# Minibinder variants against phosphopantetheine adenylyltransferase

The target was phosphopantetheine adenylyltransferase from *Flavobacterium psychrophilum*.

Target sequence: MRKAIFPGSFDPLTLGHSDIIKRSIPLFDEIIIAIGVNAEKKYMFSLEDRKRFIKETFKDEPSVSVISYEGLTIDLCKKLGADFILRGLRNPADFEFEKAIAHTNRRLSKIETIFLLTAASTSFISSSIVRDVIRNGGDYSVLVPEAVRVK

Starting binder: MSKEFLEIRKLFLDVLSGKISESEILSKEEFQERVKIAEENKDILLVIIVSSDKTNKILALLFFKKDGKVKVKILELKQ

The predicted pose of the binder on its target:
């Protein structure tokens, strides 16, 4: 059974996230969207709202589910029996690509990290960009799935 | 699930299991350039980058169609 974890804060879920998840569906039997919770971090959206956005967006995709977790993603993978971590990548020359690989210390686990590149027709839209638009009173509706557009 | 997606999934799993292992080994700069070119190529169905803990390798899997069948090209990042 091919089970993958897609970790993030999803504050909020974006069209960039949705693109990566949808393109990943054929590769895995199960995709678990894992909302990382850090007690020291201030979030714009409540955990319940962030879970709801994901559930509504993927309501017709039975292989996609959502959970929350604390601590290391690799420990969550062991707990859930997931062999894969999904990551989005906007540009293969991106310094974040190298940093993400170096940071995981993968030699201590049997996890495969899978990067999917955003298509040229859809840009990777980050949660931080969406939050900045909201803070400045801008229209964020074109950056997020319909479920996120509610006030 | 489409026939193409089932073929991609089979090839993906075959690479991960080692059933398909022939790769083109590239420098960091060549690897990044080849992946960028592949992303822009309309004949490439999907590009996946795999960071494998088991082999300690970084691979780019380029899925494309040839003669009605899905094929995979494997690029490997030189350590």
């Amino acid at each position: 059974m091919r089970k993958a974890i897609f970790p993030g804060s999803f504050d909020p879920l974006t069209l960039g996230h949705s693109d990566i998840i949808k393109r990943s569906i054929p590769l895995f039997d199960e995709i678990i969207i894992a909302i990382g919770v850090n007690a020291e971090k201030k979030y714009m959206f409540s955990l319940e709202d962030r879970k709801r956005f994901i559930k509504e967006t993927f309501k017709d995709e039975p292989s996609v589910s959502v959970i929350s977790y604390e601590g290391l993603t690799i420990d969550l993978c062991k707990k859930l029996g997931a062999d894969f971590i999904l990551r989005g990548l906007r540009n293969p020359a991106d310094f974040e690509f190298e940093k993400a690989i170096a940071h995981t210390n993968r030699r201590l686990s049997k996890i495969e990290t899978i990067f999917l590149l955003t298509a040229a027709s859809t840009s990777f839209i980050s949660s931080s960009i969406v939050r900045d638009v909201i803070r400045n009173g801008g229209d964020y509706s074109v950056l997020v799935p319909e479920a996120v557009r509610v006030k | 699930m489409s026939k193409e997606f089932l073929e991609i999934r089979k090839l993906f799993l075959d690479v991960l299991s080692g059933k398909i292992s022939e790769s083109e080994i590239l420098s960091k700069e060549e690897f990044q350039e080849r992946v960028k070119i592949a992303e822009e190529n309309k004949d490439i169905l999907l590009v996946i980058i795999v960071s494998s803990d088991k082999t300690n390798k970084i691979l780019a899997l380029l899925f494309f169609k040839k003669d009605g069948k899905v094929k995979v090209k494997i690029l490997e990042l030189k350590q």

All structures and effects on binding were a prediction model's best guesses, and none was measured.

## Step 1: positions 49 and 53

The starting binder, the first template, received asparagine in place of Ile49 and proline in place of Asp53. Ile49 had touched target Phe97 and Phe115, pairing backbones with the latter, while Asp53 had hydrogen-bonded to target Ser109. The edits were predicted to be severely damaging. No reliable pose emerged; lost hydrophobic packing or a constrained loop could have been responsible.

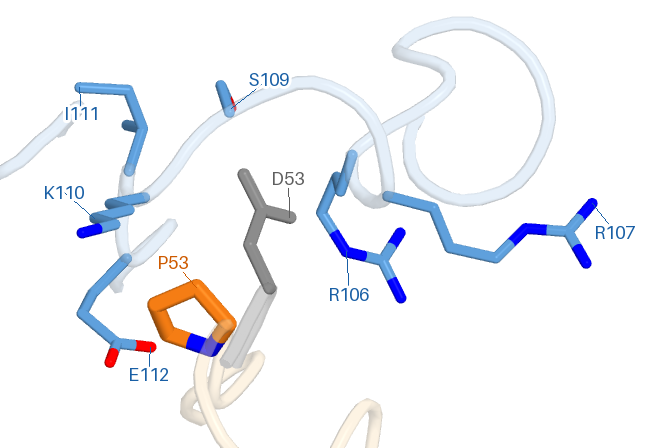
Proline (orange) in place of Asp53 (gray), overlaid on the earlier pose, with target Arg107, Ser109 and Ile111 among the residues in blue. In every panel, a dashed line is a polar contact in that particular model; the description keeps to bonds found in a majority of the models.

## Step 2: positions 32 and 56

Tyrosine went in place of both Gln32 and Asn56. Gln32, in the binder's second helix, had touched target Pro92 and Ala93 and hydrogen-bonded to the Pro92 backbone; Asn56, in the third strand, had met target Arg107. The calculation disfavored the pair. The binder could not be placed with confidence, leaving the cause unclear.

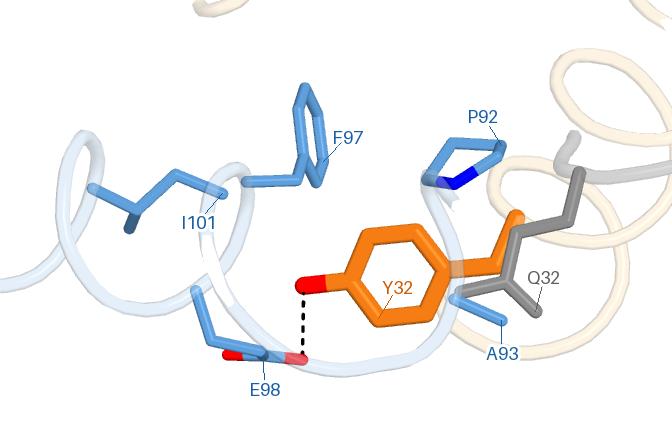
Tyrosine in place of Gln32, with target Pro92, Ala93 and Phe97.

## Step 3: positions 16 and 53

This step put alanine in place of Leu16, a first-helix contact for target Phe84, and glutamate in place of Asp53, the loop partner of target Ser109. It was predicted to weaken binding greatly, and the pose was uncertain. Alanine may have covered too little of the aromatic ring, or glutamate may have been too long for the hydrogen bond.

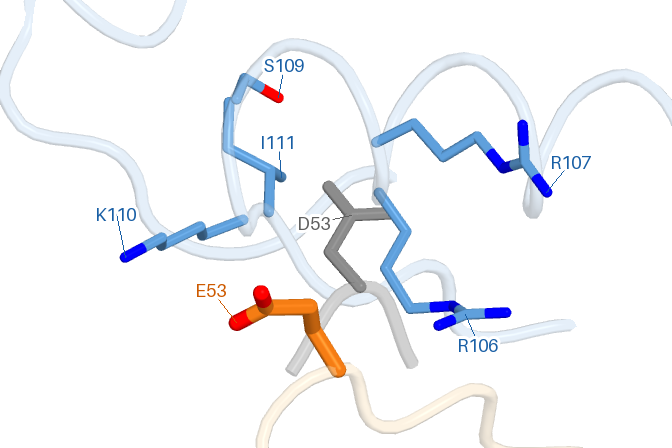
Glutamate in place of Asp53, with target Arg107, Ser109 and Lys110.

## Step 4: position 46

The single edit was glutamate in place of Leu46, a second-strand residue that had only grazed target Arg23, Leu27 and Leu116. It was predicted to be advantageous, and the variant became the template. Glu46 formed a salt bridge with target Arg23, and binder Asp53 gained a backbone hydrogen bond to target Ile111. The benefit probably came from exchanging an underused hydrophobic group for a complementary charge.

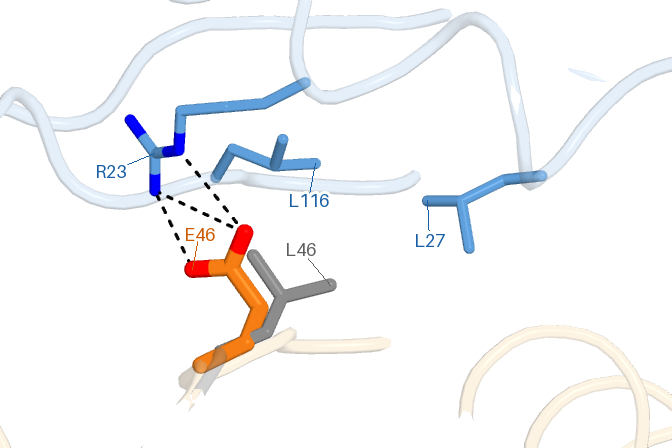
Glutamate in place of Leu46, with target Arg23, Leu27 and Leu116.

## Step 5: positions 49 and 54

Next came leucine in place of Ile49 and aspartate in place of loop residue Lys54, which had rested against target Phe115 and Lys110, respectively. The calculation strongly disfavored this variant. Leu49 touched target Phe97 and Phe115 and kept the backbone pairing, but Asp54 scarcely reached Lys110. Binder Ser52 and Asp53 lost their hydrogen bonds to target Glu112 and Ser109, suggesting that one or both edits had unsettled the end of the strand.

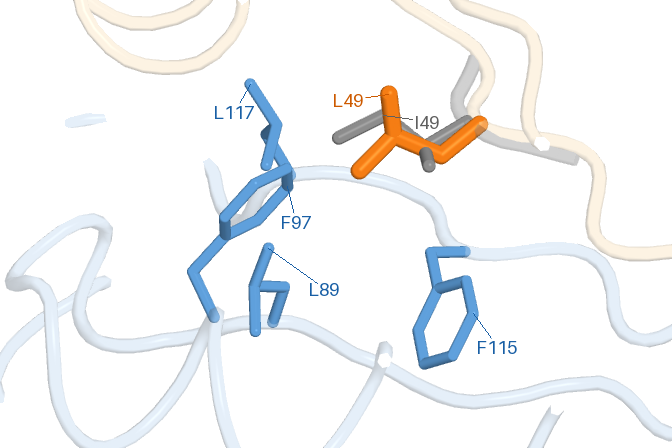
Leucine in place of Ile49, with target Phe97 and Phe115.

## Step 6: positions 13 and 32

The binder took isoleucine in place of Leu13, whose first-helix side chain had touched target Arg2, and phenylalanine in place of Gln32, which lay against target Phe97 in this template. Together they were predicted to strengthen binding, and both were carried forward. Ile13 kept the Arg2 contact, while Phe32 reached both target Pro92 and Phe97. An aromatic ring plausibly suited that nonpolar patch, although neither edit was tested alone.

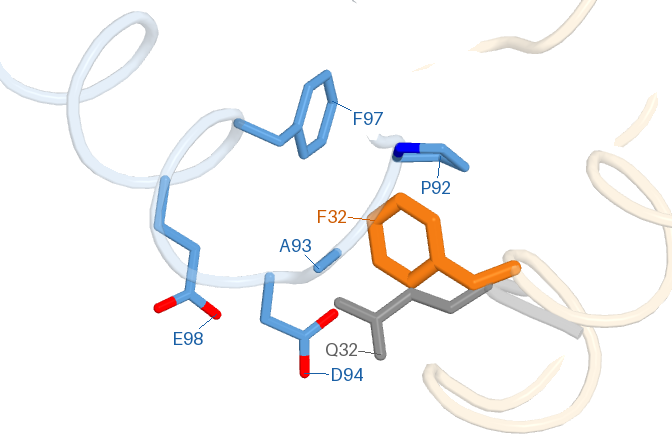
Phenylalanine in place of Gln32, with target Pro92 and Phe97.

## Step 7: positions 51 and 52

The second strand received lysine in place of Ser51 and tyrosine in place of Ser52. Ser51 had hydrogen-bonded to target Asn105 and paired backbones with Thr113; Ser52 had bonded to target Glu112. The change was predicted to be highly damaging. With no dependable pose, crowding of the paired strands was only a possible explanation.

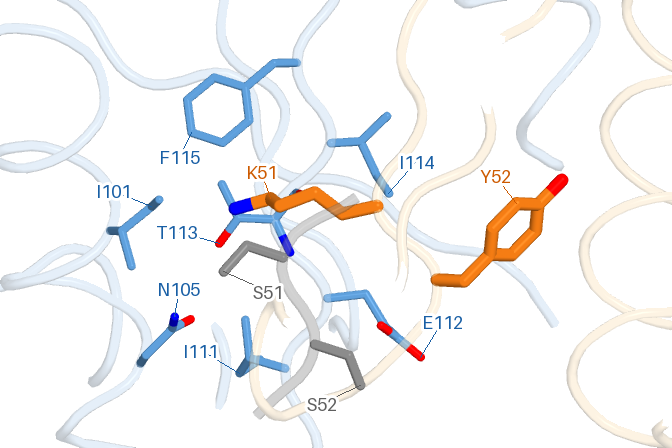
Lysine in place of Ser51 and tyrosine in place of Ser52, overlaid on the earlier pose, with target Asn105, Glu112 and Thr113.

## Step 8: positions 46 and 58

The edits were tyrosine in place of Glu46, the salt-bridge partner of target Arg23, and methionine in place of Ile58, a third-strand contact for target Ile101. Binding was predicted to weaken. Tyr46 lay against target Arg23, Leu27 and Leu116 and hydrogen-bonded to the Arg23 backbone, while Met58 found no consistent partner. The added packing apparently did not repay the lost charge pair and Ile101 contact.

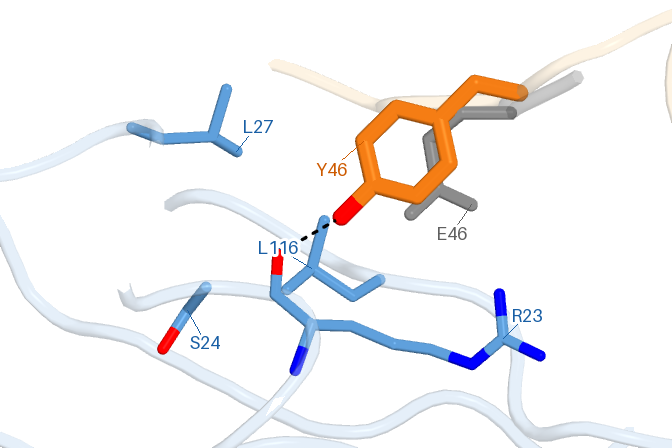
Tyrosine in place of Glu46, with target Arg23, Leu27 and Leu116.

## Step 9: positions 8 and 49

This step combined phenylalanine in place of Ile8 with asparagine in place of Ile49. Ile8, in the first helix, had brushed target Leu27, and Ile49 had sat against target Phe97 and Phe115. The combination was heavily disfavored by the calculation and gave no trustworthy pose. As in step 1, a polar amide may have suited those rings poorly, though the other edit could have contributed.

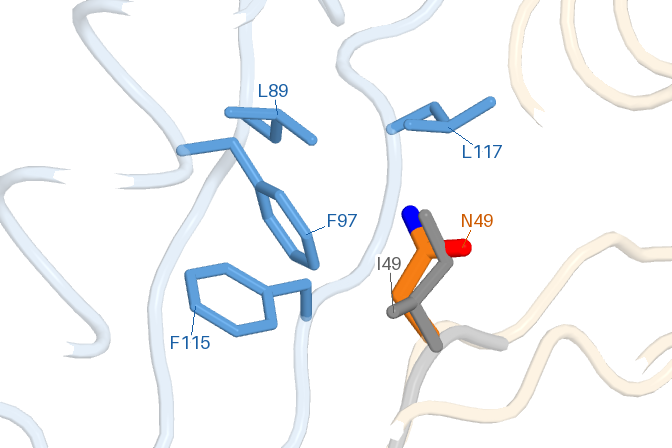
Asparagine in place of Ile49, overlaid on the earlier pose, with target Phe97 and Phe115.

## Step 10: positions 5 and 51

Tryptophan went in place of Phe5, a first-helix contact for target Pro26, and alanine in place of Ser51, which had bonded to target Asn105 and the Thr113 backbone. The calculation favored the pair, making this the new template. Trp5 spanned target Pro26 and Leu27; Ala51 kept the backbone pairing but gave up the Asn105 bond. The larger ring may have buried more nonpolar surface, and the serine hydroxyl seemed dispensable, but their effects could not be separated.

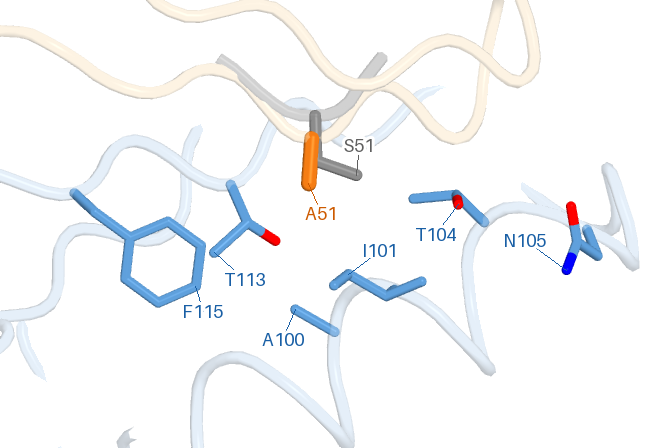
Alanine in place of Ser51, with target Asn105, Thr113 and Phe115.

## Step 11: positions 39 and 53

The variant carried tyrosine in place of Glu39 and proline in place of Asp53. Glu39, in the second helix, had touched target Leu117, while Asp53 had bonded to target Ser109 and the Ile111 backbone. A large weakening of binding was predicted. Tyr39 kept Leu117 and added packing and a hydrogen bond at target Thr118, but Pro53 touched only target Arg106, and binder Lys28 lost its salt bridge to target Glu98. Proline, with neither a backbone NH nor a polar side chain, was the likelier cause.

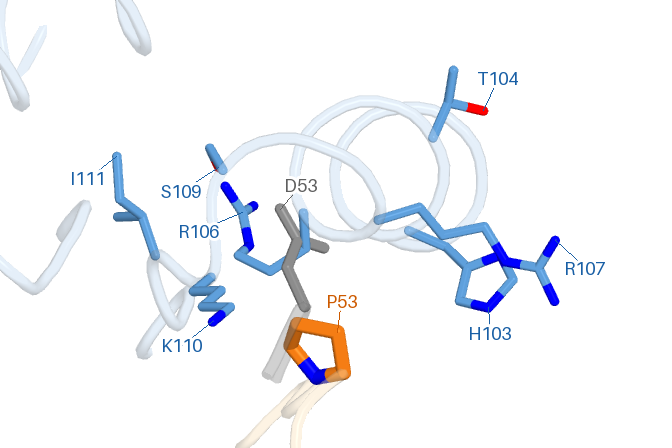
Proline in place of Asp53, with target Arg106, Ser109 and Ile111.

## Step 12: positions 46 and 48

Tyrosine in place of Glu46 was paired with methionine in place of Ile48. The glutamate had bridged to target Arg23, and the isoleucine had touched target Leu27 and Leu116. These second-strand edits were predicted to be damaging. Tyr46 repeated its step 8 contacts, and Met48 exchanged target Leu116 for Ile114. Binder Phe12 and Phe32 lost contact with target Phe28 and Phe97, so disturbed packing may have compounded the missing salt bridge.

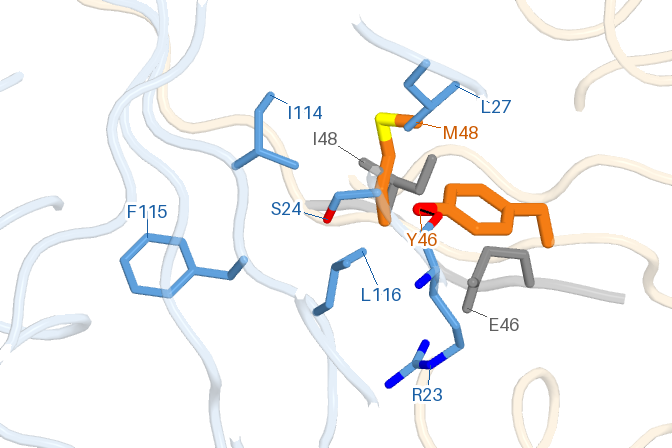
Methionine in place of Ile48 and tyrosine in place of Glu46, with target Arg23, Leu27, Ile114 and Leu116.

## Step 13: positions 5 and 53

This step put glutamate in place of Trp5, which had covered target Pro26 and Leu27, and proline in place of Asp53, the partner of target Ser109 and Ile111. The calculation disfavored it sharply and gave no reliable placement. A charge facing nonpolar residues and a loop deprived of hydrogen bonds were both plausible causes.

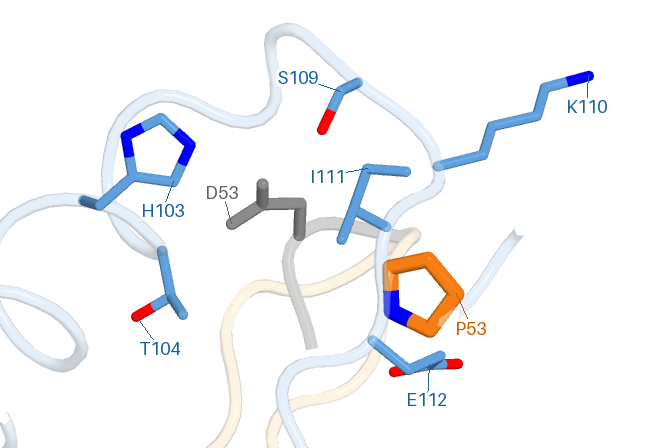
Proline in place of Asp53, overlaid on the earlier pose, with target Ser109, Lys110 and Ile111.

## Step 14: positions 13 and 51

Histidine went in place of Ile13, a contact for target Arg2, and leucine in place of Ala51, which had paired backbones with target Thr113. The edits were predicted to be tolerated, with little net change, and were not kept. His13 touched target Arg2 and Phe84 and hydrogen-bonded to Arg2 and the Leu27 backbone. Leu51 added packing against target Phe95, Lys99 and Phe115. Losses perhaps offset these gains: binder Phe32 and Ile49 left target Phe97, and the salt bridge to target Glu98 broke.

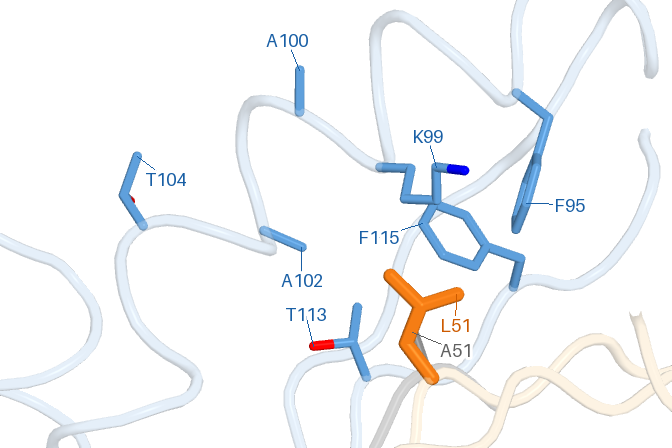
Leucine in place of Ala51, with target Phe95, Lys99, Thr113 and Phe115.

## Step 15: positions 46 and 56

The binder received arginine in place of Glu46, the partner of target Arg23, and tyrosine in place of Asn56, which had rested against target Asn105 and Arg107. This was predicted to be very damaging. Arg46 put a positive charge beside Arg23, and Tyr56 only skimmed target Arg106 and Arg107. Repulsion probably contributed, although tyrosine at position 56 had also been part of the disfavored step 2.

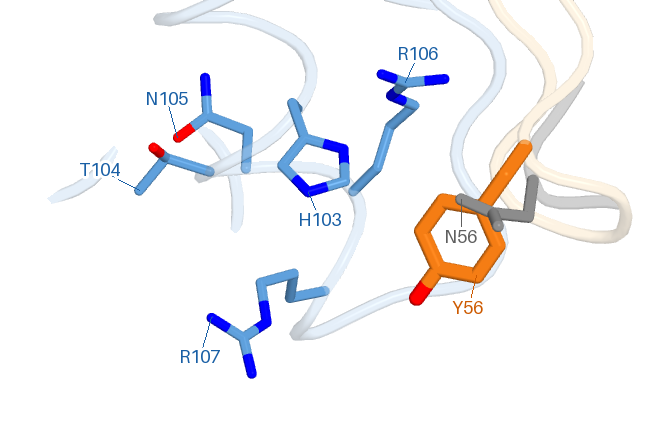
Tyrosine in place of Asn56, with target Asn105, Arg106 and Arg107.

## Step 16: position 49

The only edit was valine in place of Ile49, which had touched target Phe97 and Phe115 and paired with the Phe115 backbone. It was predicted to weaken binding greatly. The pose shifted: Val49 paired with target Leu117 and binder Ala51 with target Phe115, a slip of two residues. Binder Trp5 lost target Leu27, and binder Phe12 lost target Phe28 and Ile114. Valine is just one carbon smaller, so isoleucine's exact shape seemed to help hold the strands in register.

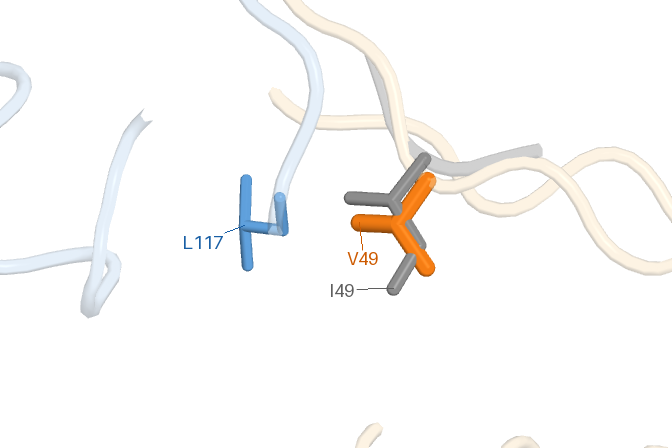
Valine in place of Ile49, with the old binder overlaid on the new pose and target Leu117 shown.

## Step 17: positions 39 and 54

The edits were methionine in place of Glu39, a contact for target Leu117, and glutamine in place of Lys54, which had lightly brushed target Arg107 and Ser109 through Glu112. They were disfavored by the calculation. Met39 kept Leu117 and added target Pro92, while Gln54 grazed target Ser109 and Lys110. These contacts did not explain the result.

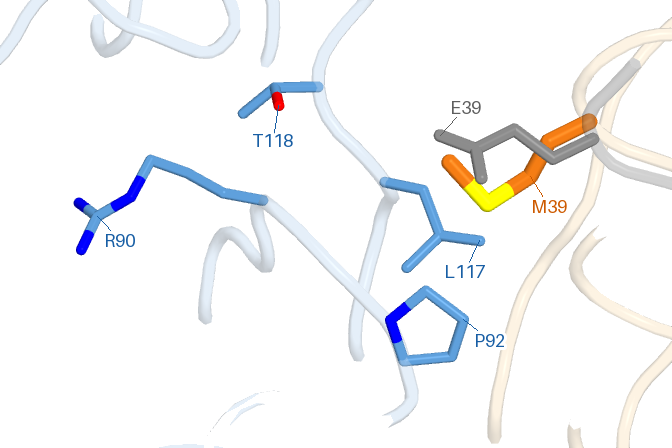
Methionine in place of Glu39, with target Pro92 and Leu117.

## Step 18: positions 51 and 79

Glutamine went in place of Ala51, the backbone partner of target Thr113, and serine in place of the terminal Gln79, which had scarcely reached target Thr104 and Asn105. The pair was predicted to be severely damaging. Gln51 kept the pairing, touched target Ile101 and hydrogen-bonded to its backbone. Ser79 had no lasting contact, and binder Arg9 lost its bond to the target Pro26 backbone. Burying a long polar group may have been costly, consistent with lysine in step 7, but neither case isolated position 51.

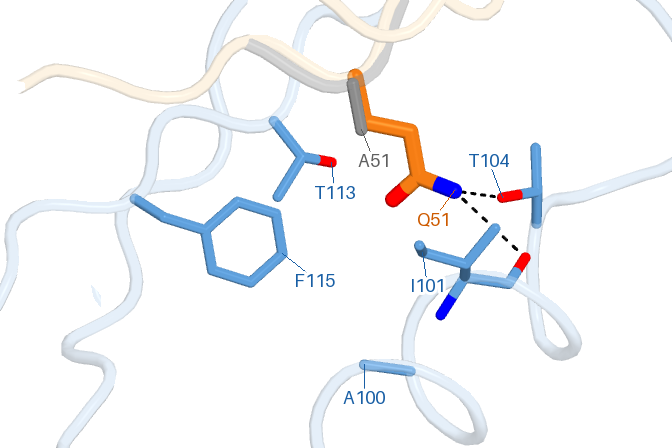
Glutamine in place of Ala51, with target Ile101, Thr113 and Phe115.

## The resulting design

The step 10 template was the best overall, and the calculation favored it far above the start. It carried Trp5, Ile13, Phe32, Glu46 and Ala51.

Final binder: MSKEWLEIRKLFIDVLSGKISESEILSKEEFFERVKIAEENKDILEVIIVASDKTNKILALLFFKKDGKVKVKILELKQ

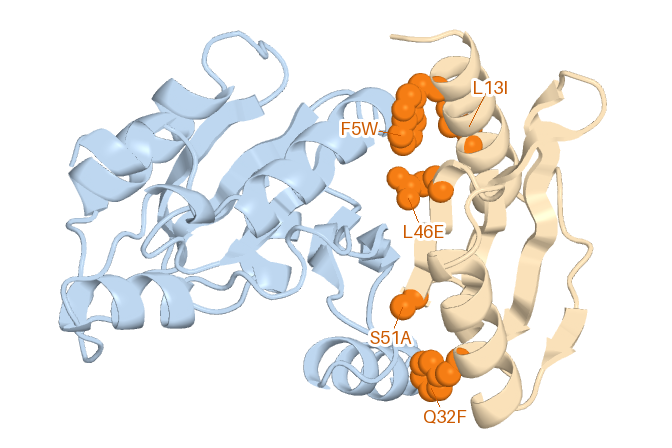
The whole final complex, with the target pale blue, the binder pale orange and side chains that differ from the start as orange spheres.

## What the target wanted from a binder

The predictions favored a binder strand paired with target Thr113 and Phe115. The clearest evidence, from single edits, supported isoleucine at binder position 49, against target Phe97 and Phe115, and glutamate at 46, opposite target Arg23. Paired edits suggested keeping binder Ser52 and Asp53 for hydrogen bonds to target Glu112, Ser109 and Ile111, with alanine at 51, where leucine was also tolerated.

Around that strand, the favored design set binder Trp5 against target Pro26 and Leu27, and binder Phe32 against target Pro92 and Phe97, though each arrived with another edit. Binder Phe12, Leu16, Ile48 and Ile58 supplied further hydrophobic packing.

The calculation disfavored every variant that replaced binder Ile49 or Asp53, even conservatively, along with those carrying tyrosine or arginine at 46, long polar side chains at 51, or tyrosine at 56. Extra contacts were generally not predicted to help when they came at the cost of existing salt bridges, loop hydrogen bonds or strand register.